# A nanobody against the acyl carrier protein of Collimonas

A methionine stood out on the target, an acyl carrier protein from Collimonas: a flexible, oily side chain on a helix rich in aspartate and glutamate. The binder was a nanobody that lay against this helix and the nearby loops. No design here was made or tested, and all structures and binding effects are computed predictions.

Target sequence: MSAADTTTIRIRERVLSILADELAHPGEPLDVYVPISALGADSLDAIELTMEVESELKISFSDDEWFAADMTAMQIVERVVAKVNAV

Starting nanobody: QVQLVESGGGLVQAGGSLRLSCAASGFTISTYNSAWYRQAPGKEREWVAAILSRGGLTRYADSVKGRFTISRDNAKNTVYLQMNSLKPEDTAVYYCNVRNRRLRDGGVEYWGQGTQVTVSA

The predicted pose of the binder on its target:
């Protein structure tokens, strides 16, 4: 496993932890295959999650890259990984 | 005792300006994420702008970006929406919203009662 693969795994785990802290009930696993709106998130929640990820990973998303409530946790992770790899 | 009261709405001609206020009582507004939403007749409520408790970070819907500014005055416990270059499509009831991690157990969300903004052609 390459150093780049290890970094990607760590980013994925960090993003999923952030999402679980906001979206999962205590003691329940985060469902990564449904839109976060199905987990109770709205557009403001998606905005808040975007900003939290920016702060935690010290990255900056352009406006067209913000998370939306119709995205799944898997799609959010993919966007963050793509952003980190492009930097 | 917790209350959010919007004010500053009214009738204005296209191209005009209004400043909405959302005054909080019973809690410290700066410890919450604050947002403005609006609802036009026959439409679903839509998000307009947010100001986060952390760092006062702001974000805007595309339809208002560059025309509206959200701000907070902690001394007055009040969030504002400065609306410039108003268009008829901005006509709506504007609602103030505050949240403290709404999605988690123990999360708190409050809504104001709304203030009408009417923009005539």
């Amino acid at each position: 496993m390459s150093a780049a693969d290890t970094t990607t795994i760590r980013i994925r785990e960090r993003v999923l932890s952030i999402l679980a802290d906001e979206l999962a009930h205590p003691g329940e696993p985060l469902d990564v295959y449904v839109p976060i709106s199905a987990l109770g998130a709205d557009s403001l929640d998606a905005i808040e999650l975007t900003m939290e990820v920016e702060s935690e990973l010290k990255i900056s998303f352009s406006d067209d890259e913000w998370f939306a409530a119709d995205m799944t946790a898997m799609q959010i992770v993919e966007r963050v990984v793509a952003k980190v790899n492009a930097v | 005792q917790v209350q959010l009261v919007e004010s500053g709405g009214g009738l204005v001609q296209a191209g005009g300006s209004l400043r909405l206020s959302c005054a909080a009582s019973g809690f410290t507004i700066s410890t919450y994420n604050s947002a403005w939403y609006r609802q036009a007749p026959g439409k679903e409520r839509e998000w307009v702008a947010a100001i986060l408790s952390r760092g006062g970070l702001t974000r805007y819907a595309d339809s208002v970006k560059g025309r509206f500014t959200i701000s907070r005055d902690n001394a007055k416990n009040t969030v504002y929406l400065q609306m410039n270059s108003l268009k008829p499509e901005d006509t709506a009831v504007y609602y103030c919203n505050v949240r403290n991690r709404r999605l988690r157990d123990g999360g708190v969300e409050y809504w104001g009662q709304g203030t009408q903004v009417t923009v005539s052609a």

Positions are numbered sequentially along each chain, not by an antibody scheme.

In the starting model, binder L52, L57 and R59 of CDR2 gathered around that methionine, target M51. Framework W47 rested on target I47, and N33 of CDR1 hydrogen-bonded to target E48. From CDR3, R99, R102 and R104 reached toward the target's aspartates. Each step mutated the running best, initially this design, and was compared with it.

Step 1. The model said that L to H at position 57, together with R to N at position 102, strengthened the interface. In CDR2, H57 kept the leucine's contact with target M51 and added a hydrogen bond to E54, plausibly because its ring offers both a packing face and a polar edge. In CDR3, N102 gave up the arginine's salt bridge to target D45 and only grazed D21, E22 and A24. Binder W47, A50 and L52 gained packing on target W66, M51 and E52, respectively. Neither mutation could be credited alone, and both were carried into the new running best.

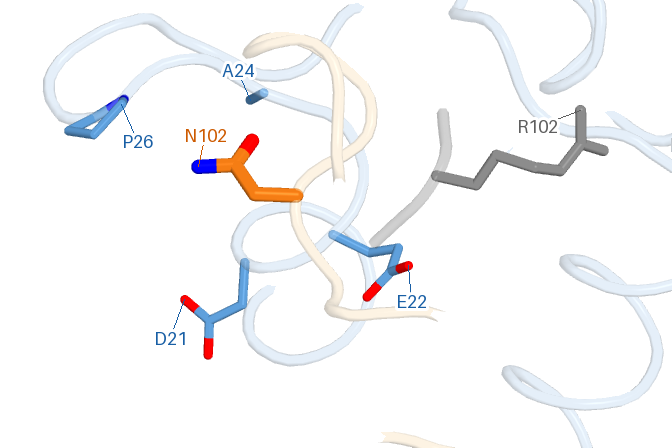
R to N at position 102 near target D21, E22, A24 and P26, with the old binder laid onto the new pose, the old side chain gray, the new one orange and target residues blue. The close-ups each come from a single predicted structure, whose polar contacts are dashed; the text goes by what most predictions agree on, which may be fewer bonds.

Step 2. With D to V at position 105, the binder was predicted to bind about as well as before. The CDR3 aspartate had hydrogen-bonded to target H25, which the valine hardly reached. That bond seemed to contribute little, and the running best kept D105.

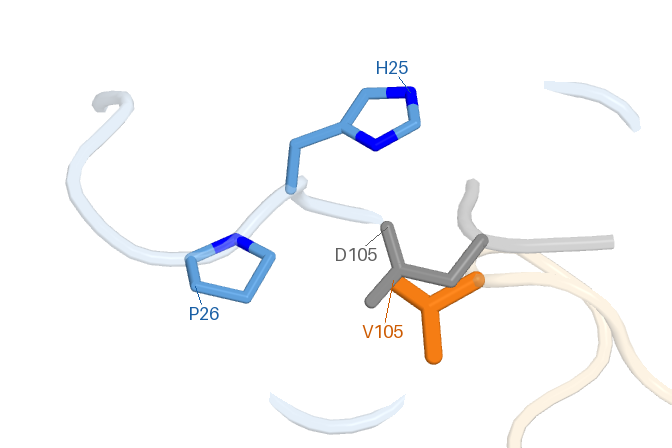
D to V at position 105, beside target H25 and P26.

Step 3. The expected effect on affinity of N to T at position 33, with R to N at position 99, was strongly detrimental. Binder N33 had bonded to target E48, while R99 had formed salt bridges to D42 and D45 and lain against L44. The variant had no reliable pose, so its contacts could not be read or the loss divided between the mutations.

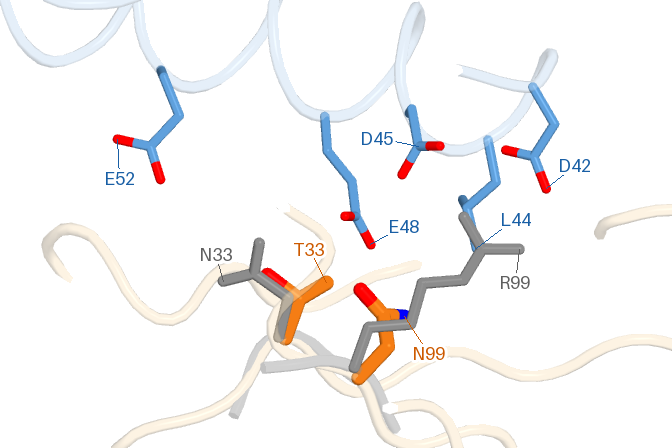
R to N at position 99 and N to T at position 33, with the variant laid onto the earlier pose near target D42, L44, D45, E48 and E52.

Step 4. Checked computationally, A to K at position 50 with R to I at position 99 looked like a large downgrade. The model could not place this binder with confidence. Isoleucine could not replace the salt bridges of R99, and a long, charged lysine may have fitted badly where the small A50 of CDR2 had touched target M51.

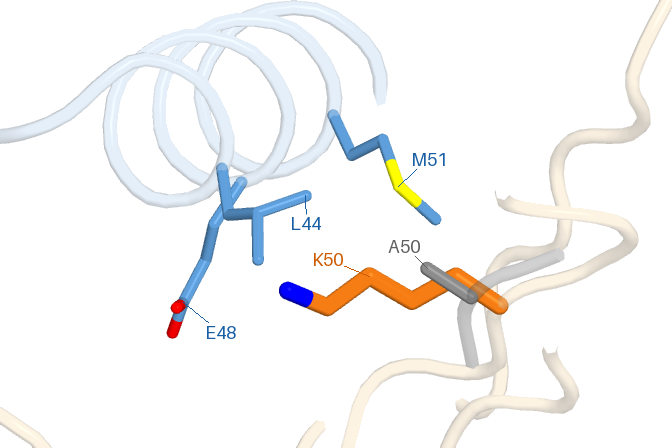
A to K at position 50, near target L44, E48 and M51.

Step 5. For R to N at position 104, the predicted call was far worse. In the running best, this CDR3 arginine had bonded to the backbone of target L23 and lain along L23, A24 and H25. The asparagine still bonded to that loop, at A24 and H25, and packed as far along as P26. Elsewhere, binder A35 lost target L44, L52 lost E52, and H57 lost its bond to E54. A shorter, neutral side chain may have held the loop only at the expense of the fit on the helix.

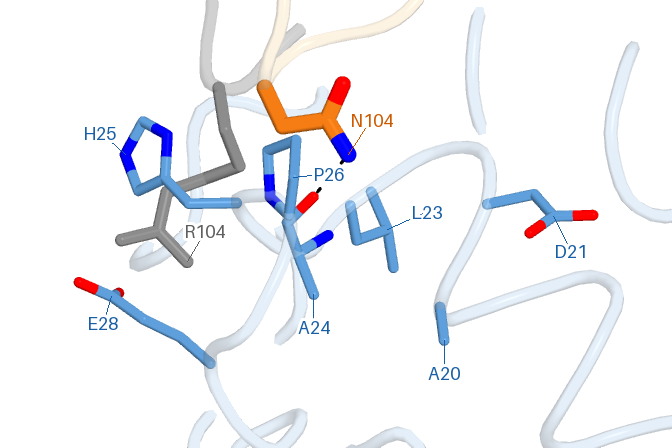
R to N at position 104, with target A20, D21, L23, A24, H25, P26 and E28.

Step 6. The model said that A to E at position 50, with I to P at position 51, greatly weakened the interface. Binder A50 had packed against target M51, binder I51 had only brushed it, and the variant gave no dependable pose. Glutamate brought negative charge toward an acidic helix, and proline could have distorted the strand leading into CDR2. Either might have been responsible.

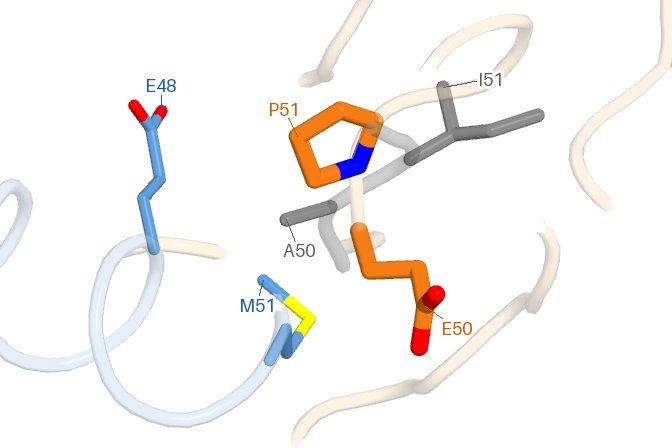
A to E at position 50 and I to P at position 51, near target E48 and M51.

Step 7. With R to T at position 104, the binder was expected to bind much worse. Threonine kept the arginine's packing on target L23, A24 and H25, and its hydrogen bonds moved from L23 to A24 and H25. However, binder L52 lost target E52, and H57 lost both M51 and E54. As with asparagine, local contacts survived while CDR2 loosened, suggesting that the arginine's reach or charge mattered to the whole pose.

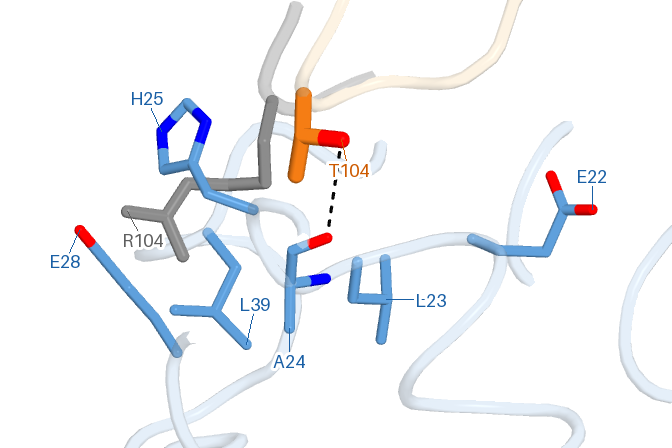
R to T at position 104, with target E22, L23, A24, H25, E28 and L39.

Step 8. The predicted effect on affinity of I to M at position 51 was beneficial. This CDR2 residue made only glancing contact with the target's own M51, both before and after, so the contacts did not explain the gain. The mutation joined the running best.

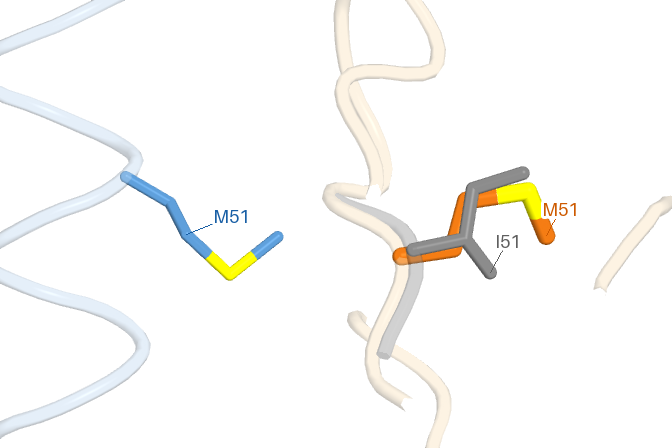
I to M at binder position 51, near target M51.

Step 9. In the computed comparison, R to K at position 59 looked like an upgrade. The CDR2 arginine had packed on target M51 and W66, formed a salt bridge to E54, and hydrogen-bonded to S60 and the backbone of F61. Lysine gave up those hydrogen bonds but kept the salt bridge and extended the packing to I47 and T50, while binder A50 lost touch with target M51. The slimmer chain probably settled better into the hydrophobic patch while still bringing its charge to E54. K59 was carried forward.

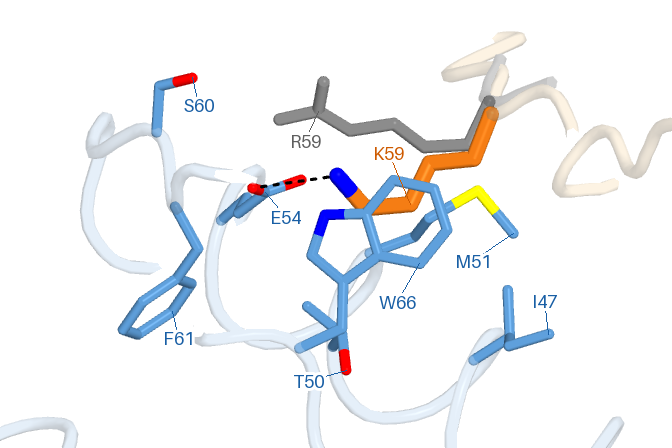
R to K at position 59, among target I47, T50, M51, E54, S60, F61 and W66.

Step 10. For N to D at position 33, the model's call was far worse. Aspartate still packed against target E48, but it replaced the asparagine's hydrogen bond with a close approach of like charges. CDR3 also rearranged, with binder N102 losing its hold on target E22 and A24 and L103 meeting A41 and D45. Since the two side chains are nearly the same shape, repulsion and the missing donor were the likely causes.

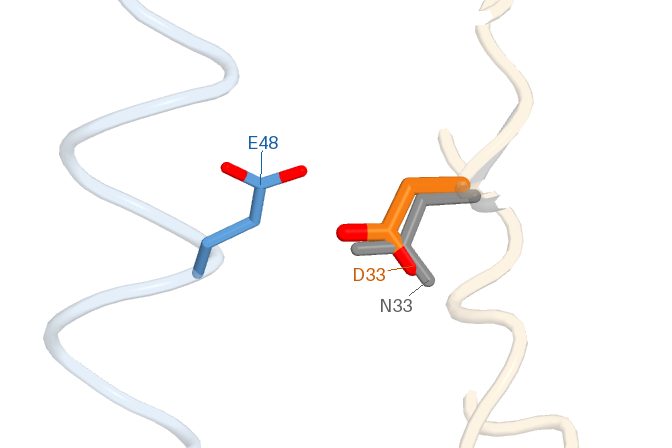
N to D at position 33 beside target E48, with the old binder laid onto the new pose.

Step 11. The model said that R to G at position 99, with D to G at position 105, severely weakened the interface. No trustworthy pose emerged. The mutations removed the side chains that had met target D42, L44 and D45 and, at position 105, P26, and may also have made CDR3 too flexible. Given the tolerance for valine at 105, the arginine was the likelier loss.

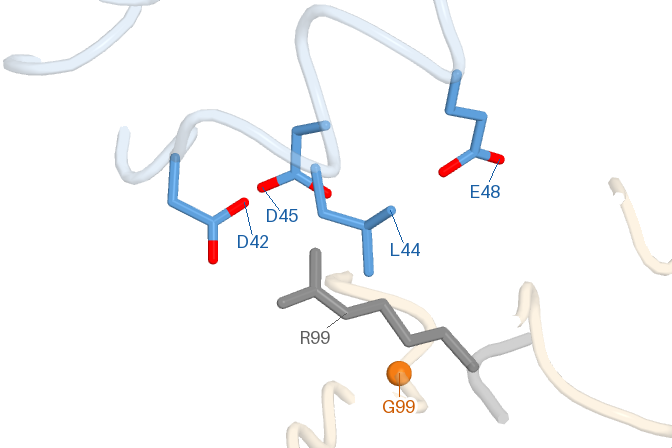
R to G at position 99, near target D42, L44, D45 and E48.

Step 12. With K to Y at position 59 and R to N at position 99, the binder was predicted to bind far worse. Its position on the target became uncertain. Both replacements were neutral, so neither could sustain the salt bridges from binder K59 to target E54 or from R99 to D42 and D45.

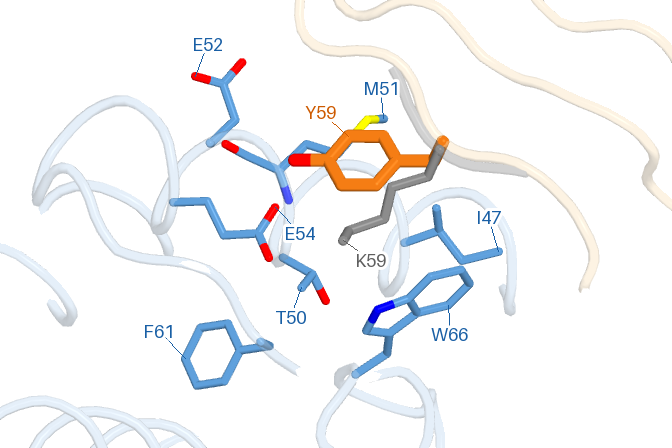
K to Y at position 59, with the variant laid onto the earlier pose among target I47, T50, M51, E52, E54, F61 and W66.

Step 13. The expected effect on affinity of R to N at position 99, this time alone, was plainly detrimental. Asparagine found a hydrogen bond to target E48 but lost the salt bridges to D42 and D45 and the packing on L44. Binder N102 also let go of target D21 and E22, although L103 and R104 made new backbone contacts there. A neutral hydrogen bond was apparently a poor substitute for a charge between the aspartates. The milder loss here suggested that the partner mutations in steps 3 and 12 had added to the damage.

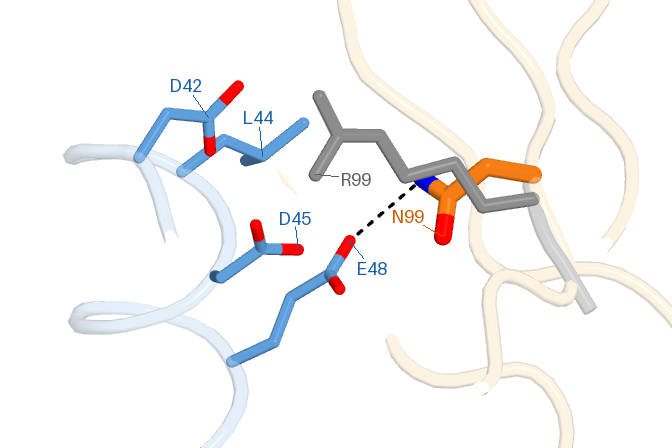
R to N at position 99, with target D42, L44, D45 and E48.

Step 14. Checked in silico, R to A at position 99 with R to H at position 104 looked like a major downgrade. In the current running best, R104 bonded to the backbone of target E22 and G40 and shared D45 with R99 as a salt-bridge partner. The variant could not be placed reliably, perhaps because neither alanine nor a mostly neutral histidine could balance this acidic patch.

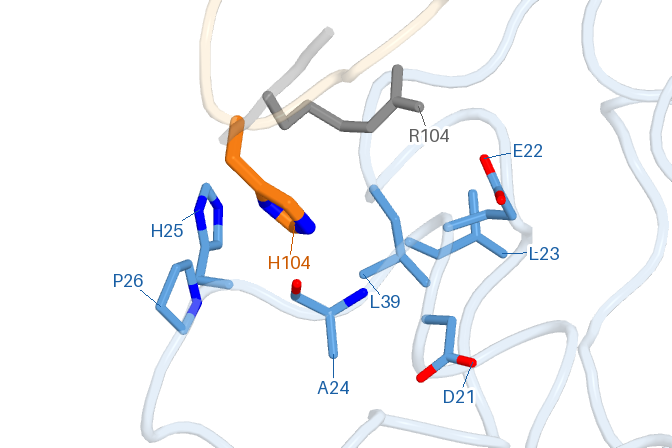
R to H at position 104, near target D21, E22, L23, A24, H25, P26 and L39.

Step 15. For T to Y at position 58, the predicted call was about even. Both side chains at this CDR2 position only skimmed target M51. Nearby, binder R54 gained a salt bridge to target E52, and R54 and H57 both bonded to S55, while H57 lost its bond to E54. These changes may have offset one another, and the running best kept T58.

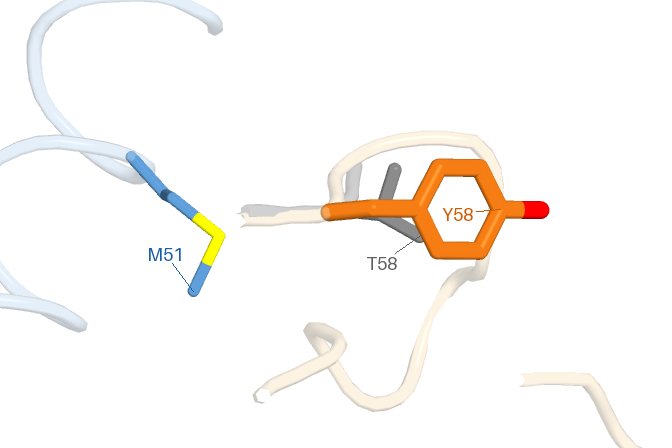
T to Y at position 58, near target M51.

Step 16. The model said that R to W at position 99, with N to Y at position 102, weakened the interface considerably. Tryptophan kept the packing on target L44 and bonded to E48, but made no salt bridges. Tyrosine found no steady contact, where N102 had bonded to the backbone of target D21, E22 and A24. The pose shifted, with some new CDR2 contacts but lost packing from binder N33, A35 and K59 to target E48, L44 and I47, respectively. Aromatic bulk did not appear to make up for the polar contacts.

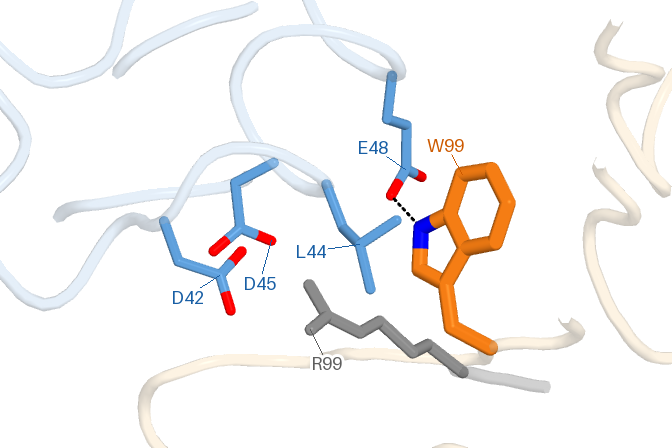
R to W at position 99, with target D42, L44, D45 and E48.

Step 17. With H to L at position 57 and K to R at position 59, the binder was expected to bind much worse. Both mutations restored starting residues. Leucine packed on target M51 and E54 without the histidine's hydrogen bond, and arginine kept the salt bridge to E54 but missed I47 and T50. Binder R104 also lost target G40 and D45. The result agreed with steps 1 and 9, though it did not isolate the share of position 57.

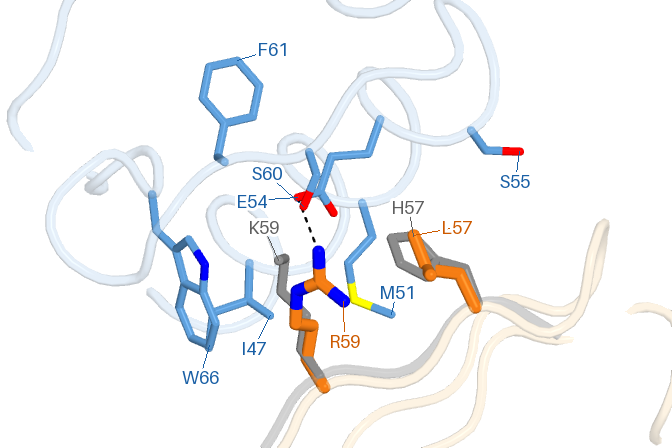
K to R at position 59 and H to L at position 57, among target I47, M51, E54, S55, S60, F61 and W66.

Step 18. The predicted effect on affinity of T to V at position 58, with K to I at position 59, was strongly detrimental. The model settled on no credible pose. Binder T58 had been peripheral and had tolerated tyrosine, so suspicion fell on the isoleucine, which lacked both the lysine's reach across the hydrophobic patch and its charge for target E54.

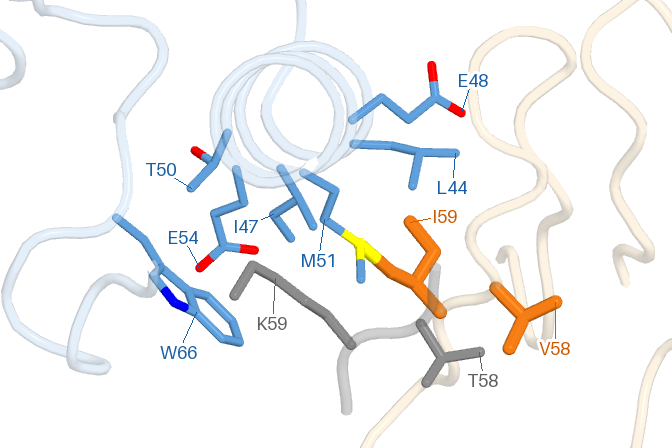
K to I at position 59 and T to V at position 58, near target L44, I47, E48, T50, M51, E54 and W66.

Step 19. In the computed check, N to I at position 33 looked like a large downgrade. No convincing pose remained from which to read contacts. Isoleucine could not hydrogen-bond to target E48 as the asparagine had, and its branched side chain may have crowded that carboxylate. Along with the aspartate result, this pointed to a need for a neutral donor of the right shape.

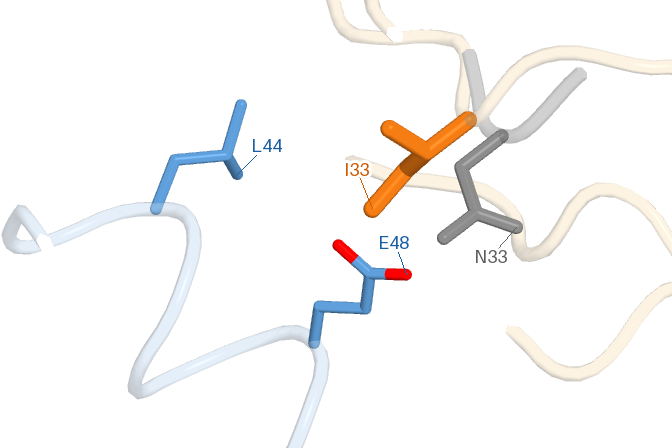
N to I at position 33, near target L44 and E48.

The best design overall was the one reached at step 9, carrying I to M at position 51, L to H at position 57, R to K at position 59 and R to N at position 102. It was predicted to bind far better than the start, and its interface was modelled with confidence.

Final nanobody: QVQLVESGGGLVQAGGSLRLSCAASGFTISTYNSAWYRQAPGKEREWVAAMLSRGGHTKYADSVKGRFTISRDNAKNTVYLQMNSLKPEDTAVYYCNVRNRNLRDGGVEYWGQGTQVTVSA

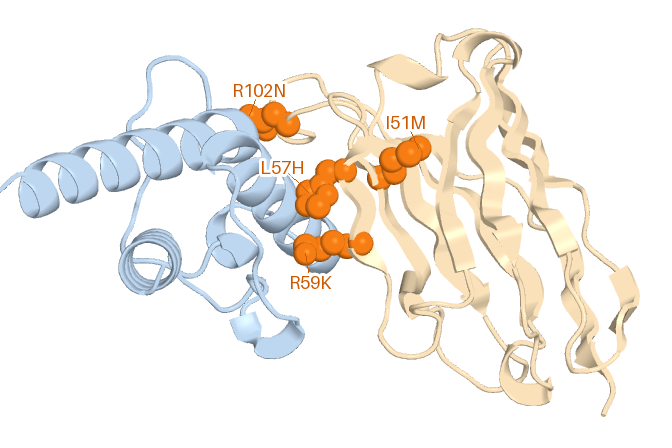
The whole final complex, with the target pale blue, the binder pale orange and the side chains that differ from the start shown as orange spheres.

The predictions favored a binder that covered the target's hydrophobic patch and met the surrounding acids with long, positive side chains. In CDR3, that meant R99 for target D42 and D45, and R104 for D45 and the neighboring loop backbone. In CDR2, they favored K59, lying across target I47, T50, M51 and W66 with its charge at E54. Binder A35, Y37, W47 and L52 supplied further packing on target L44, I47, W66 and M51, although they were never varied.

Neutral hydrogen-bond donors suited the other polar contacts, above all N33 against target E48. H57 at target E54 and N102 at the backbone of D21, E22 and A24 were favored as a pair. Methionine was preferred at binder position 51 for reasons the contacts left open, while positions 58 and 105 each tolerated a substitution.

The predictions argued against removing the positive charge at 59, 99 or 104, and against an acidic or hydrophobic residue at 33. Charged residues at 50 and proline at 51 also fared badly, but were seen only alongside other mutations.